User: The target is nucleoside diphosphate kinase from Megamimivirinae: MQRTLVLIKPDAFERSLVAEIMGRIEKKNFKIVSMKFWSKAPRNLIEQHYKEHSEQSYFNDNCDFMVSGPIISIVYEGTDAISKIRRLQGNILTPGTIRGDLANDIRENLIHASDSEDSAVDEISIWFPETKMETDN

The starting antibody Fv, numbered sequentially along each chain, is: VH: EVQLVQSGAEVKKPGSSVKVSCKASGYFGKYVYLHWVRQAPGQGLEWIGEIESYYGDANYNQKFKDRATLTVDKSTSTAYMELSSLRSEDTAVYYCARLVDEDERRSIEEIWGQGTLVTVSS VL: DIQMTQSPSSVSASVGDRVTITCKASQGTSYSAAWYQQKPGKSPKLLIYANSNLASGVPSRFSDSGSGTDFTLTISSLQPEDFATYFCQQAFGVPQTFGGGTKVEIK

Folding the sequences together gives this model.
């Protein structure tokens, strides 16, 4: 059983897509292990989340967006959860994926999912520091 | 830069099947989607379906669901589109296209194969 | 399925002209259309995606606009290399659908 981090972004709340997004993941038999609602995420957590992009021109815009409204941070668990949920996230030009079916912008793109085991461990530690033992999957 | 090279033109009889290949010049990558699109002579574009380059998740246009099969051989970086029960209206150029989502970098790359003419005639 | 109705089917224009192509979706959407260019004997090439994002290497004379059901591609000053057929696309749901194409020809 593998764990991954998902963020439901502020545009999903604005567009009333939170239940649809979570429903698509649940239908793939992934279980919620931990979940936090943030009416406005602390900017320092968002900056830690995006720290690998800190020198990029878009970094501040991404952080501004992520603190612009509510988010949900979620730890999902299941067989090959990292790769399967990342594939379900998809992209804006690939129908049948969350982003392809629902997103209408590359900047406001509804969802984040961890893309590797290393990033999943790091991102879970940022958003759920109380669950440290889960990094030993 | 990755390039996509498709298999050569084919002439088929009604009722037969065709399998078109699409080979990447390098590594496909993970989380990359390969789209298959066809274009009948003098016509517009028609989406057949898509497949994820490593894990093989496929999604199909309902019109083709019973006749089309998309597969990927990740060891050779080759995607395949097989269309069965061919009819004269299946005569078209068949394209594969590679989409890479770089959402954290705010860009999408799209690369197309050169196309494969499939002619269905009795 | 969302039908994409593209107009005009062809346009004759001279180098330097402003060319506008329209595309209408059969269902209302707040989402962007994508735009493709195709030259004879060549595969399609992505020009614009996700509301005015130019694909890599696409010159700034290409722009789009639109919302709801109505979308427009504009070439602000037509160049010799722009004589081609243009397609709109919606990828909001399955299946993706394309407009019928607009051929831009030398006048």

Expert: All structures and binding effects here are computed predictions, not laboratory measurements.

User: Does binding rise after heavy-chain Y31N?

Expert: No, it is predicted to fall. The tyrosine rests against the target's helical S83, R86 and R87. The mutant has no reliable pose, but asparagine may cover that patch less well.

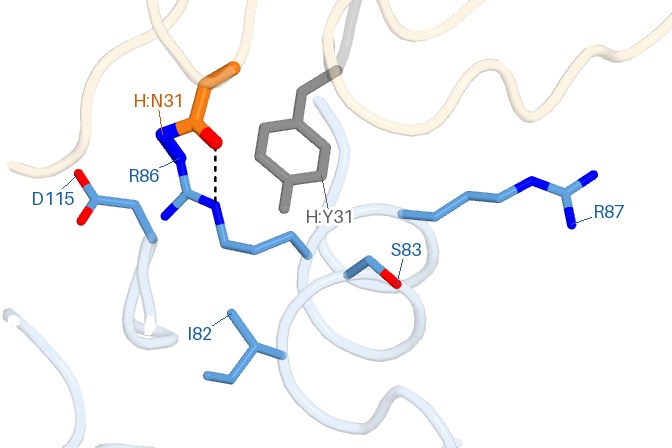
Heavy-chain Y31N near target S83, R86 and R87, with the old side chain gray, the new one orange and target residues blue. Here and below, any dashes link polar atoms that lie close in one sampled model; only those that persist from model to model count as bonds in the text.

User: Is heavy-chain Y55R/R105K with light-chain Y31N worse than the reference, our best design so far?

Expert: Yes, its predicted binding is far worse. The original residues touch target S83 and R87, Y58, and N104, respectively. Their replacements cannot be placed confidently, and no single mutation can be blamed.

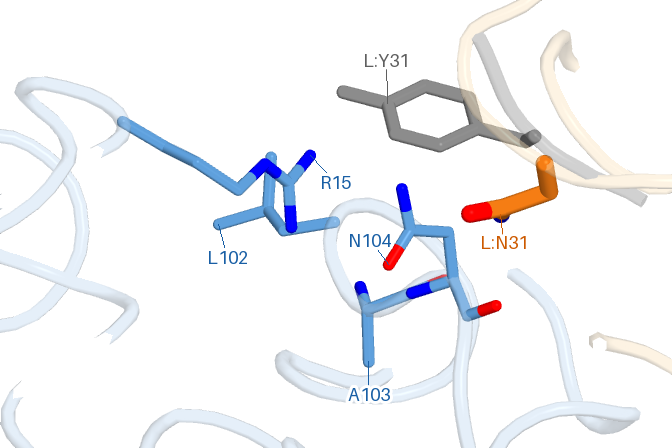
Light-chain Y31N, overlaid on the reference pose, near target L102 and N104.

User: Does heavy-chain Y31T with light-chain F92K/V94R favor or disfavor binding?

Expert: It disfavors predicted binding. Besides the tyrosine on the target helix, it replaces CDR-L3 residues touching target D101 and P95. Losing hydrophobic surface may matter, though the new geometry is uncertain.

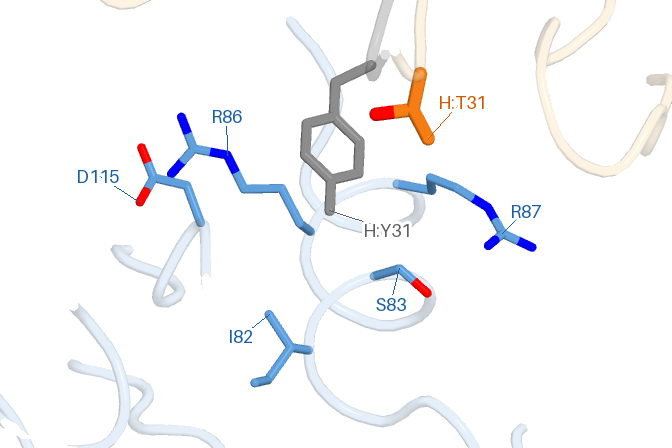
Heavy-chain Y31T, overlaid on the reference pose, near target S83, R86 and R87.

User: Sort heavy-chain Y33M: stronger binder, weaker binder or no change.

Expert: A much weaker predicted binder. The tyrosine lies against target T94 and hydrogen-bonds to the target's R87 backbone. No dependable pose emerges, but methionine offers neither the ring nor the hydroxyl.

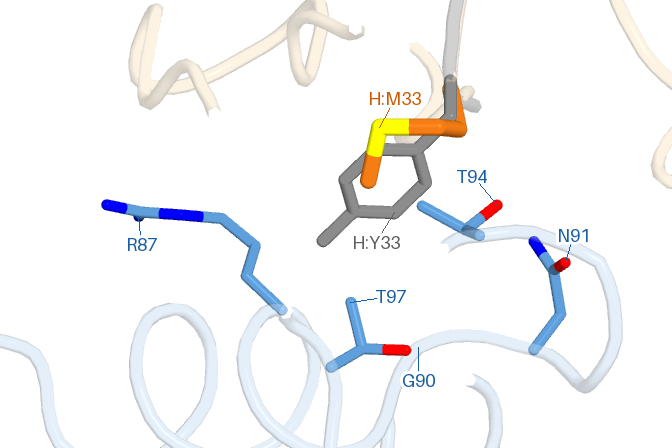
Heavy-chain Y33M, overlaid on the reference pose, near target R87 and T94.

User: Does heavy-chain D57F with light-chain G93T tend to improve or spoil binding?

Expert: It is expected to spoil it badly. The aspartate forms a salt bridge with target R87, while the glycine only grazes target P95. Losing the bridge is a plausible cause, but the pose is unresolved and neither mutation is isolated.

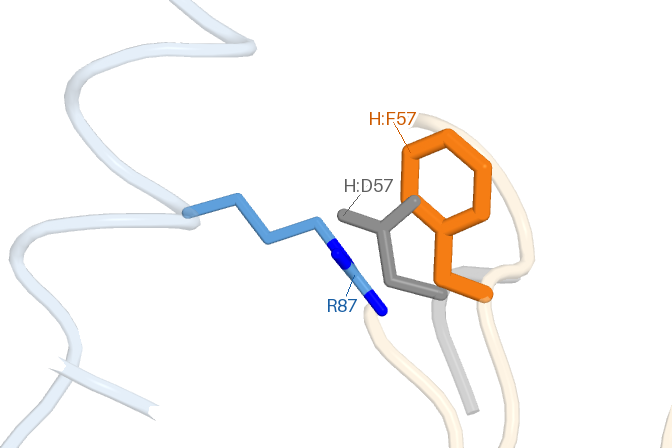
Heavy-chain D57F beside target R87.

User: Would I regret ordering light-chain A50P?

Expert: Probably; modelled binding gets worse. The alanine contacts target I92. Proline might distort CDR-L2, although the mutant's placement is too uncertain to tell.

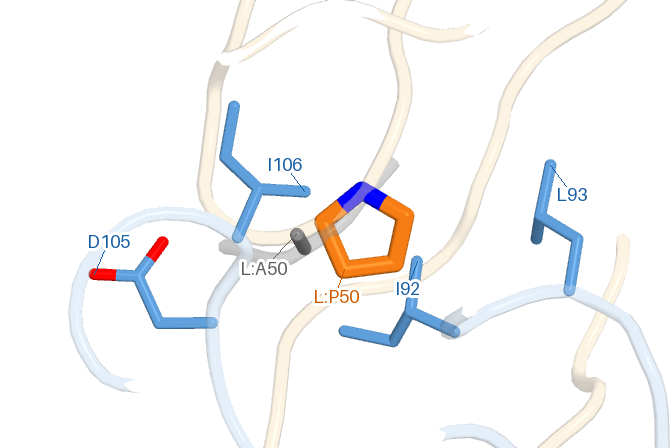
Light-chain A50P near target I92, D105 and I106.

User: Determine whether binding rises after heavy-chain Y31L/R106E with light-chain Y31K.

Expert: No, it stays about flat in the prediction, so the start remains the reference. Heavy-chain L31 has no steady hold on the target. Heavy-chain E106 still touches target Y58, shedding both a hydrogen bond to target N62 and a like-charge pairing with target R107. Light-chain K31 trades contact with target N104 for hydrogen bonds to the target backbone at I92 and G100. Gains and losses may cancel.

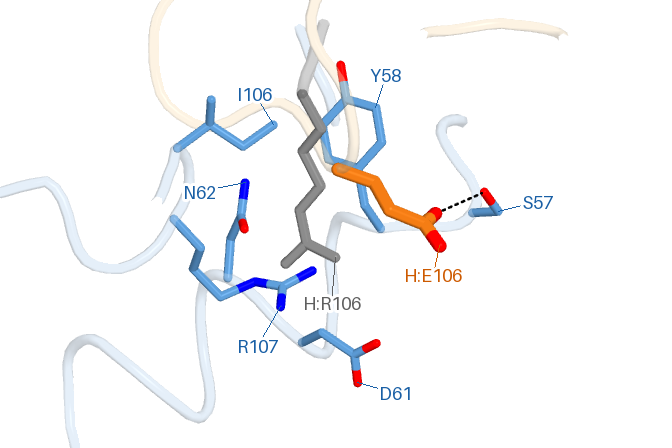
Heavy-chain R106E near target Y58, N62 and R107.

User: Is light-chain A91V worse at binding than the reference?

Expert: Yes, it is predicted to be worse. The alanine sits against target L93. Valine's branch next to the backbone may fit poorly here, but there is no trustworthy pose to confirm that.

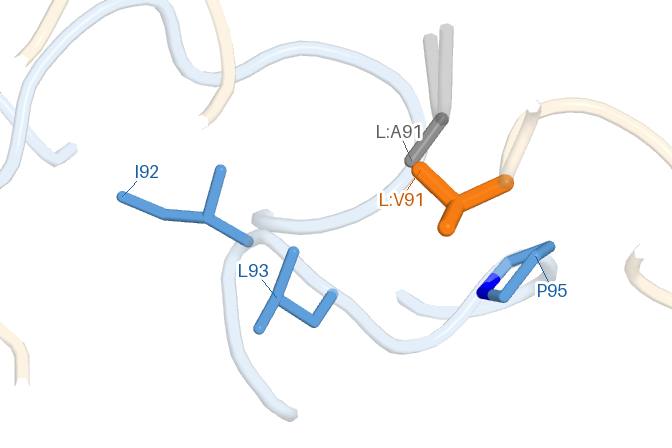
Light-chain A91V near target I92, L93 and P95.

User: Comment on whether light-chain Q96A favors or disfavors binding.

Expert: It strongly favors predicted binding and becomes the reference. Glutamine hydrogen-bonds to the target's L93 backbone and presses on target P95, which alanine only brushes. Light-chain Y31 also leaves target N104. These losses do not explain the gain; perhaps the smaller residue relieves crowding.

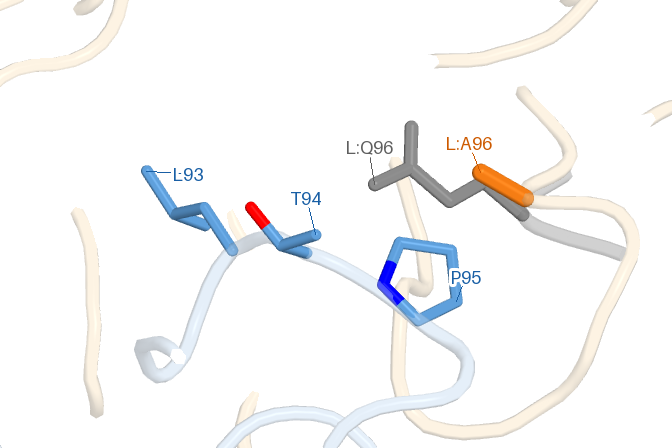
Light-chain Q96A near target L93, T94 and P95.

User: Where does heavy-chain E50R with light-chain A91K belong: stronger, weaker or unchanged?

Expert: Far weaker, as modelled. The glutamate touches target T94 and the alanine target L93. The new arrangement is unclear, but long, positive side chains may be hard to bury against this uncharged stretch.

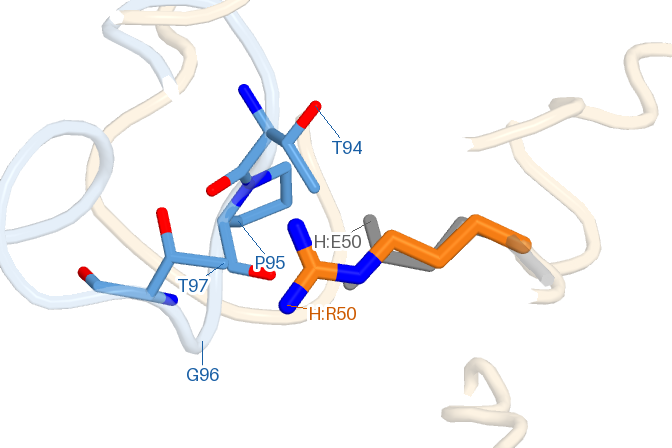
Heavy-chain E50R, overlaid on the reference pose, near target T94 and P95.

User: Tell me whether light-chain Y31K/A91L improves or spoils binding.

Expert: It improves predicted binding and is carried forward. The tyrosine touches target L102, whereas lysine hydrogen-bonds to the target backbone at I92 and G100, a good match for its charged amino group. Leucine keeps alanine's contact with target L93 and also reaches target P95, both hydrophobic. Either mutation, or both, could be responsible.

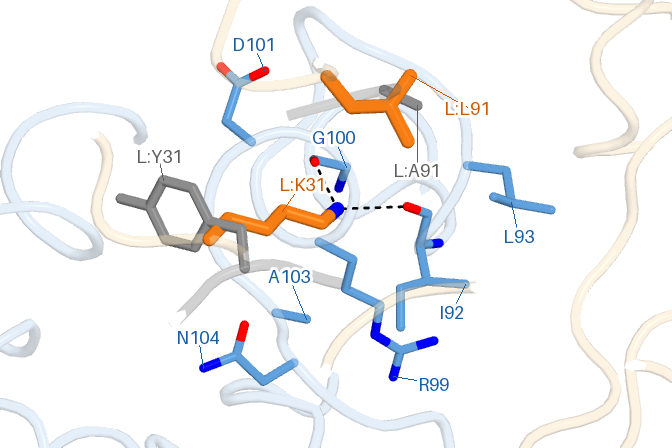
Light-chain Y31K/A91L near target I92, L93 and G100.

User: Is heavy-chain Y33F something I'd regret ordering?

Expert: Probably; computed binding drops. Phenylalanine stays on target T94 and touches target R87, G90 and T97, but cannot hydrogen-bond to the R87 backbone. That suggests the hydroxyl matters even when the ring remains.

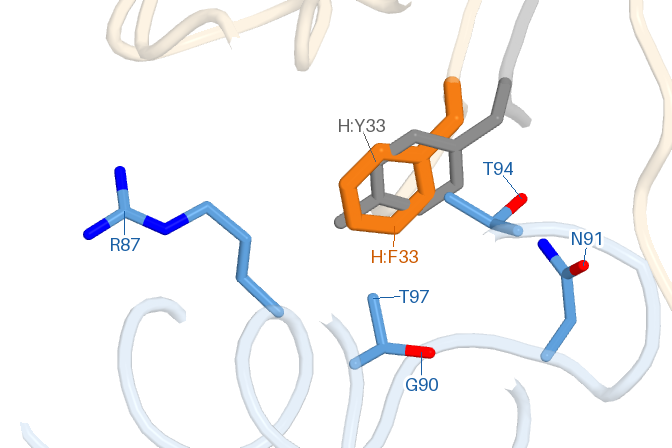
Heavy-chain Y33F near target R87, G90, T94 and T97.

User: Does binding rise after heavy-chain Y55F with light-chain Y49H/F92N?

Expert: No, it is expected to fall. Heavy-chain F55 keeps target S83 and R87 and adds K84, while light-chain H49 keeps target I106 and adds I92. Light-chain position 92 makes only glancing contact before and after. Elsewhere, heavy-chain Y31 loses target R87 and light-chain L91 loses target P95, but no single cause stands out.

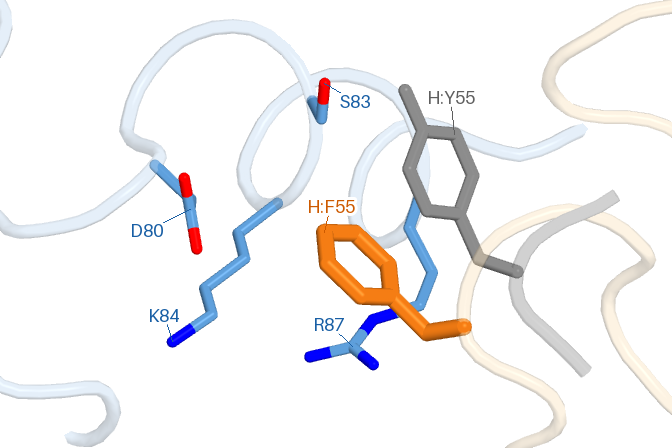
Heavy-chain Y55F near target S83, K84 and R87.

User: Is heavy-chain Y33N with light-chain S30D a worse binder than the reference?

Expert: Yes, far worse in the prediction. Asparagine loses the hydrogen bond to the target's R87 backbone and scarcely reaches target T94, while heavy-chain Y31 slips off target R86 and R87. Light-chain D30 swaps a backbone hydrogen bond with target R15 for a salt bridge. Given the other heavy-chain Y33 mutants, losing that tyrosine is the likelier cause.

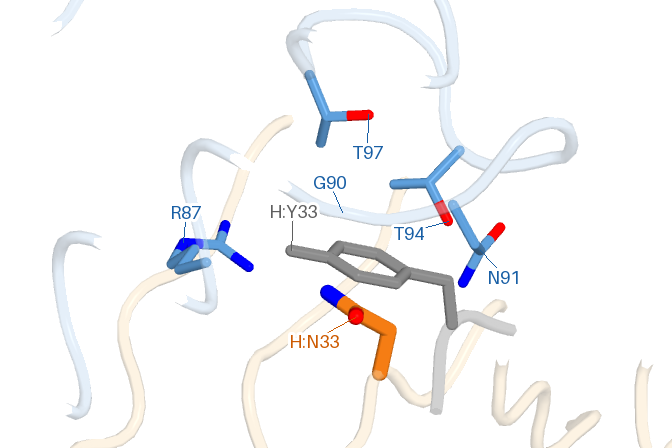
Heavy-chain Y33N near target R87, N91 and T94.

User: Does heavy-chain D101N/E104I with light-chain N51A favor or disfavor binding?

Expert: It favors modelled binding and becomes the reference. Heavy-chain N101 gives up aspartate's contacts with target N91 and I92, and heavy-chain I104 skims target I106 instead of Y58 and N62. Light-chain A51 retains only faint contact with target N104. None of this readily explains the gain. The interface may settle differently, since light-chain K31 gains target D101 and L102, and light-chain Y49 gains target I92.

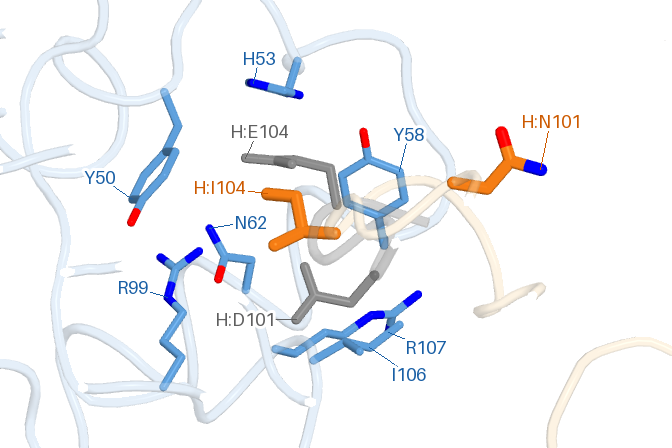
Heavy-chain D101N/E104I near target Y58, R99 and I106.

User: Classify heavy-chain I104T as stronger, weaker or unchanged.

Expert: Predicted binding is about unchanged, and the reference stays. Isoleucine grazes target I106 and threonine grazes target Y58, so neither appears to contribute much directly.

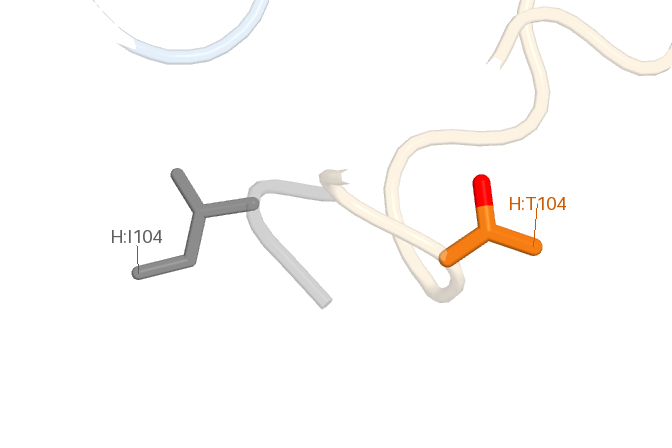
Heavy-chain I104T, with the reference overlaid on the mutant's pose and no target residue near enough to draw.

User: Which design is best overall?

Expert: The one carrying heavy-chain D101N/E104I and light-chain Y31K/N51A/A91L/Q96A, which is predicted to bind far better than the start: VH: EVQLVQSGAEVKKPGSSVKVSCKASGYFGKYVYLHWVRQAPGQGLEWIGEIESYYGDANYNQKFKDRATLTVDKSTSTAYMELSSLRSEDTAVYYCARLVNEDIRRSIEEIWGQGTLVTVSS VL: DIQMTQSPSSVSASVGDRVTITCKASQGTSKSAAWYQQKPGKSPKLLIYAASNLASGVPSRFSDSGSGTDFTLTISSLQPEDFATYFCQQLFGVPATFGGGTKVEIK

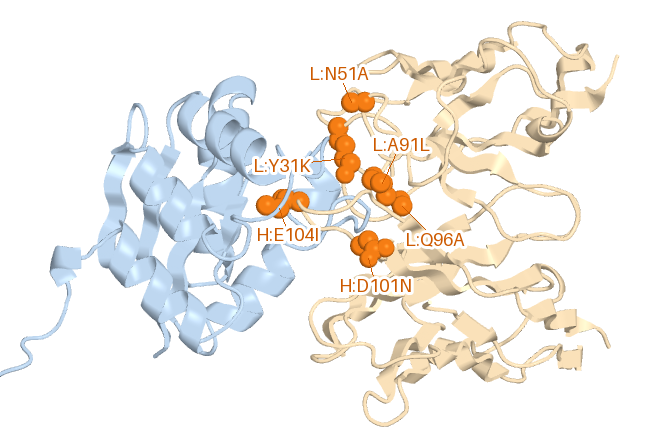
The final complex, with the target pale blue, the binder pale orange and side chains that differ from the start as orange spheres.

User: What does this target want from a binder?

Expert: At the target helix bearing S83 and R87, the predictions favor heavy-chain tyrosines at 31, 33 and 55, with acidic heavy-chain D57 facing R87. The evidence is clearest for Y33, whose hydroxyl reaches the target backbone; Y55 and D57 change only alongside other mutations.

Around target L93 to P95, they favor small alanine at light-chain 96 and hydrophobic light-chain L91 and V94, with heavy-chain E50 retained. Light-chain K31 supplies hydrogen bonds to the target backbone around I92 and G100, though its predicted benefit appears only together with L91.

They disfavor replacing heavy-chain Y33, shrinking heavy-chain Y31 to a polar residue, proline at light-chain 50 and, at least while light-chain Q96 is present, valine at light-chain 91. The combined mutants also caution against new positive charges facing target L93 to P95.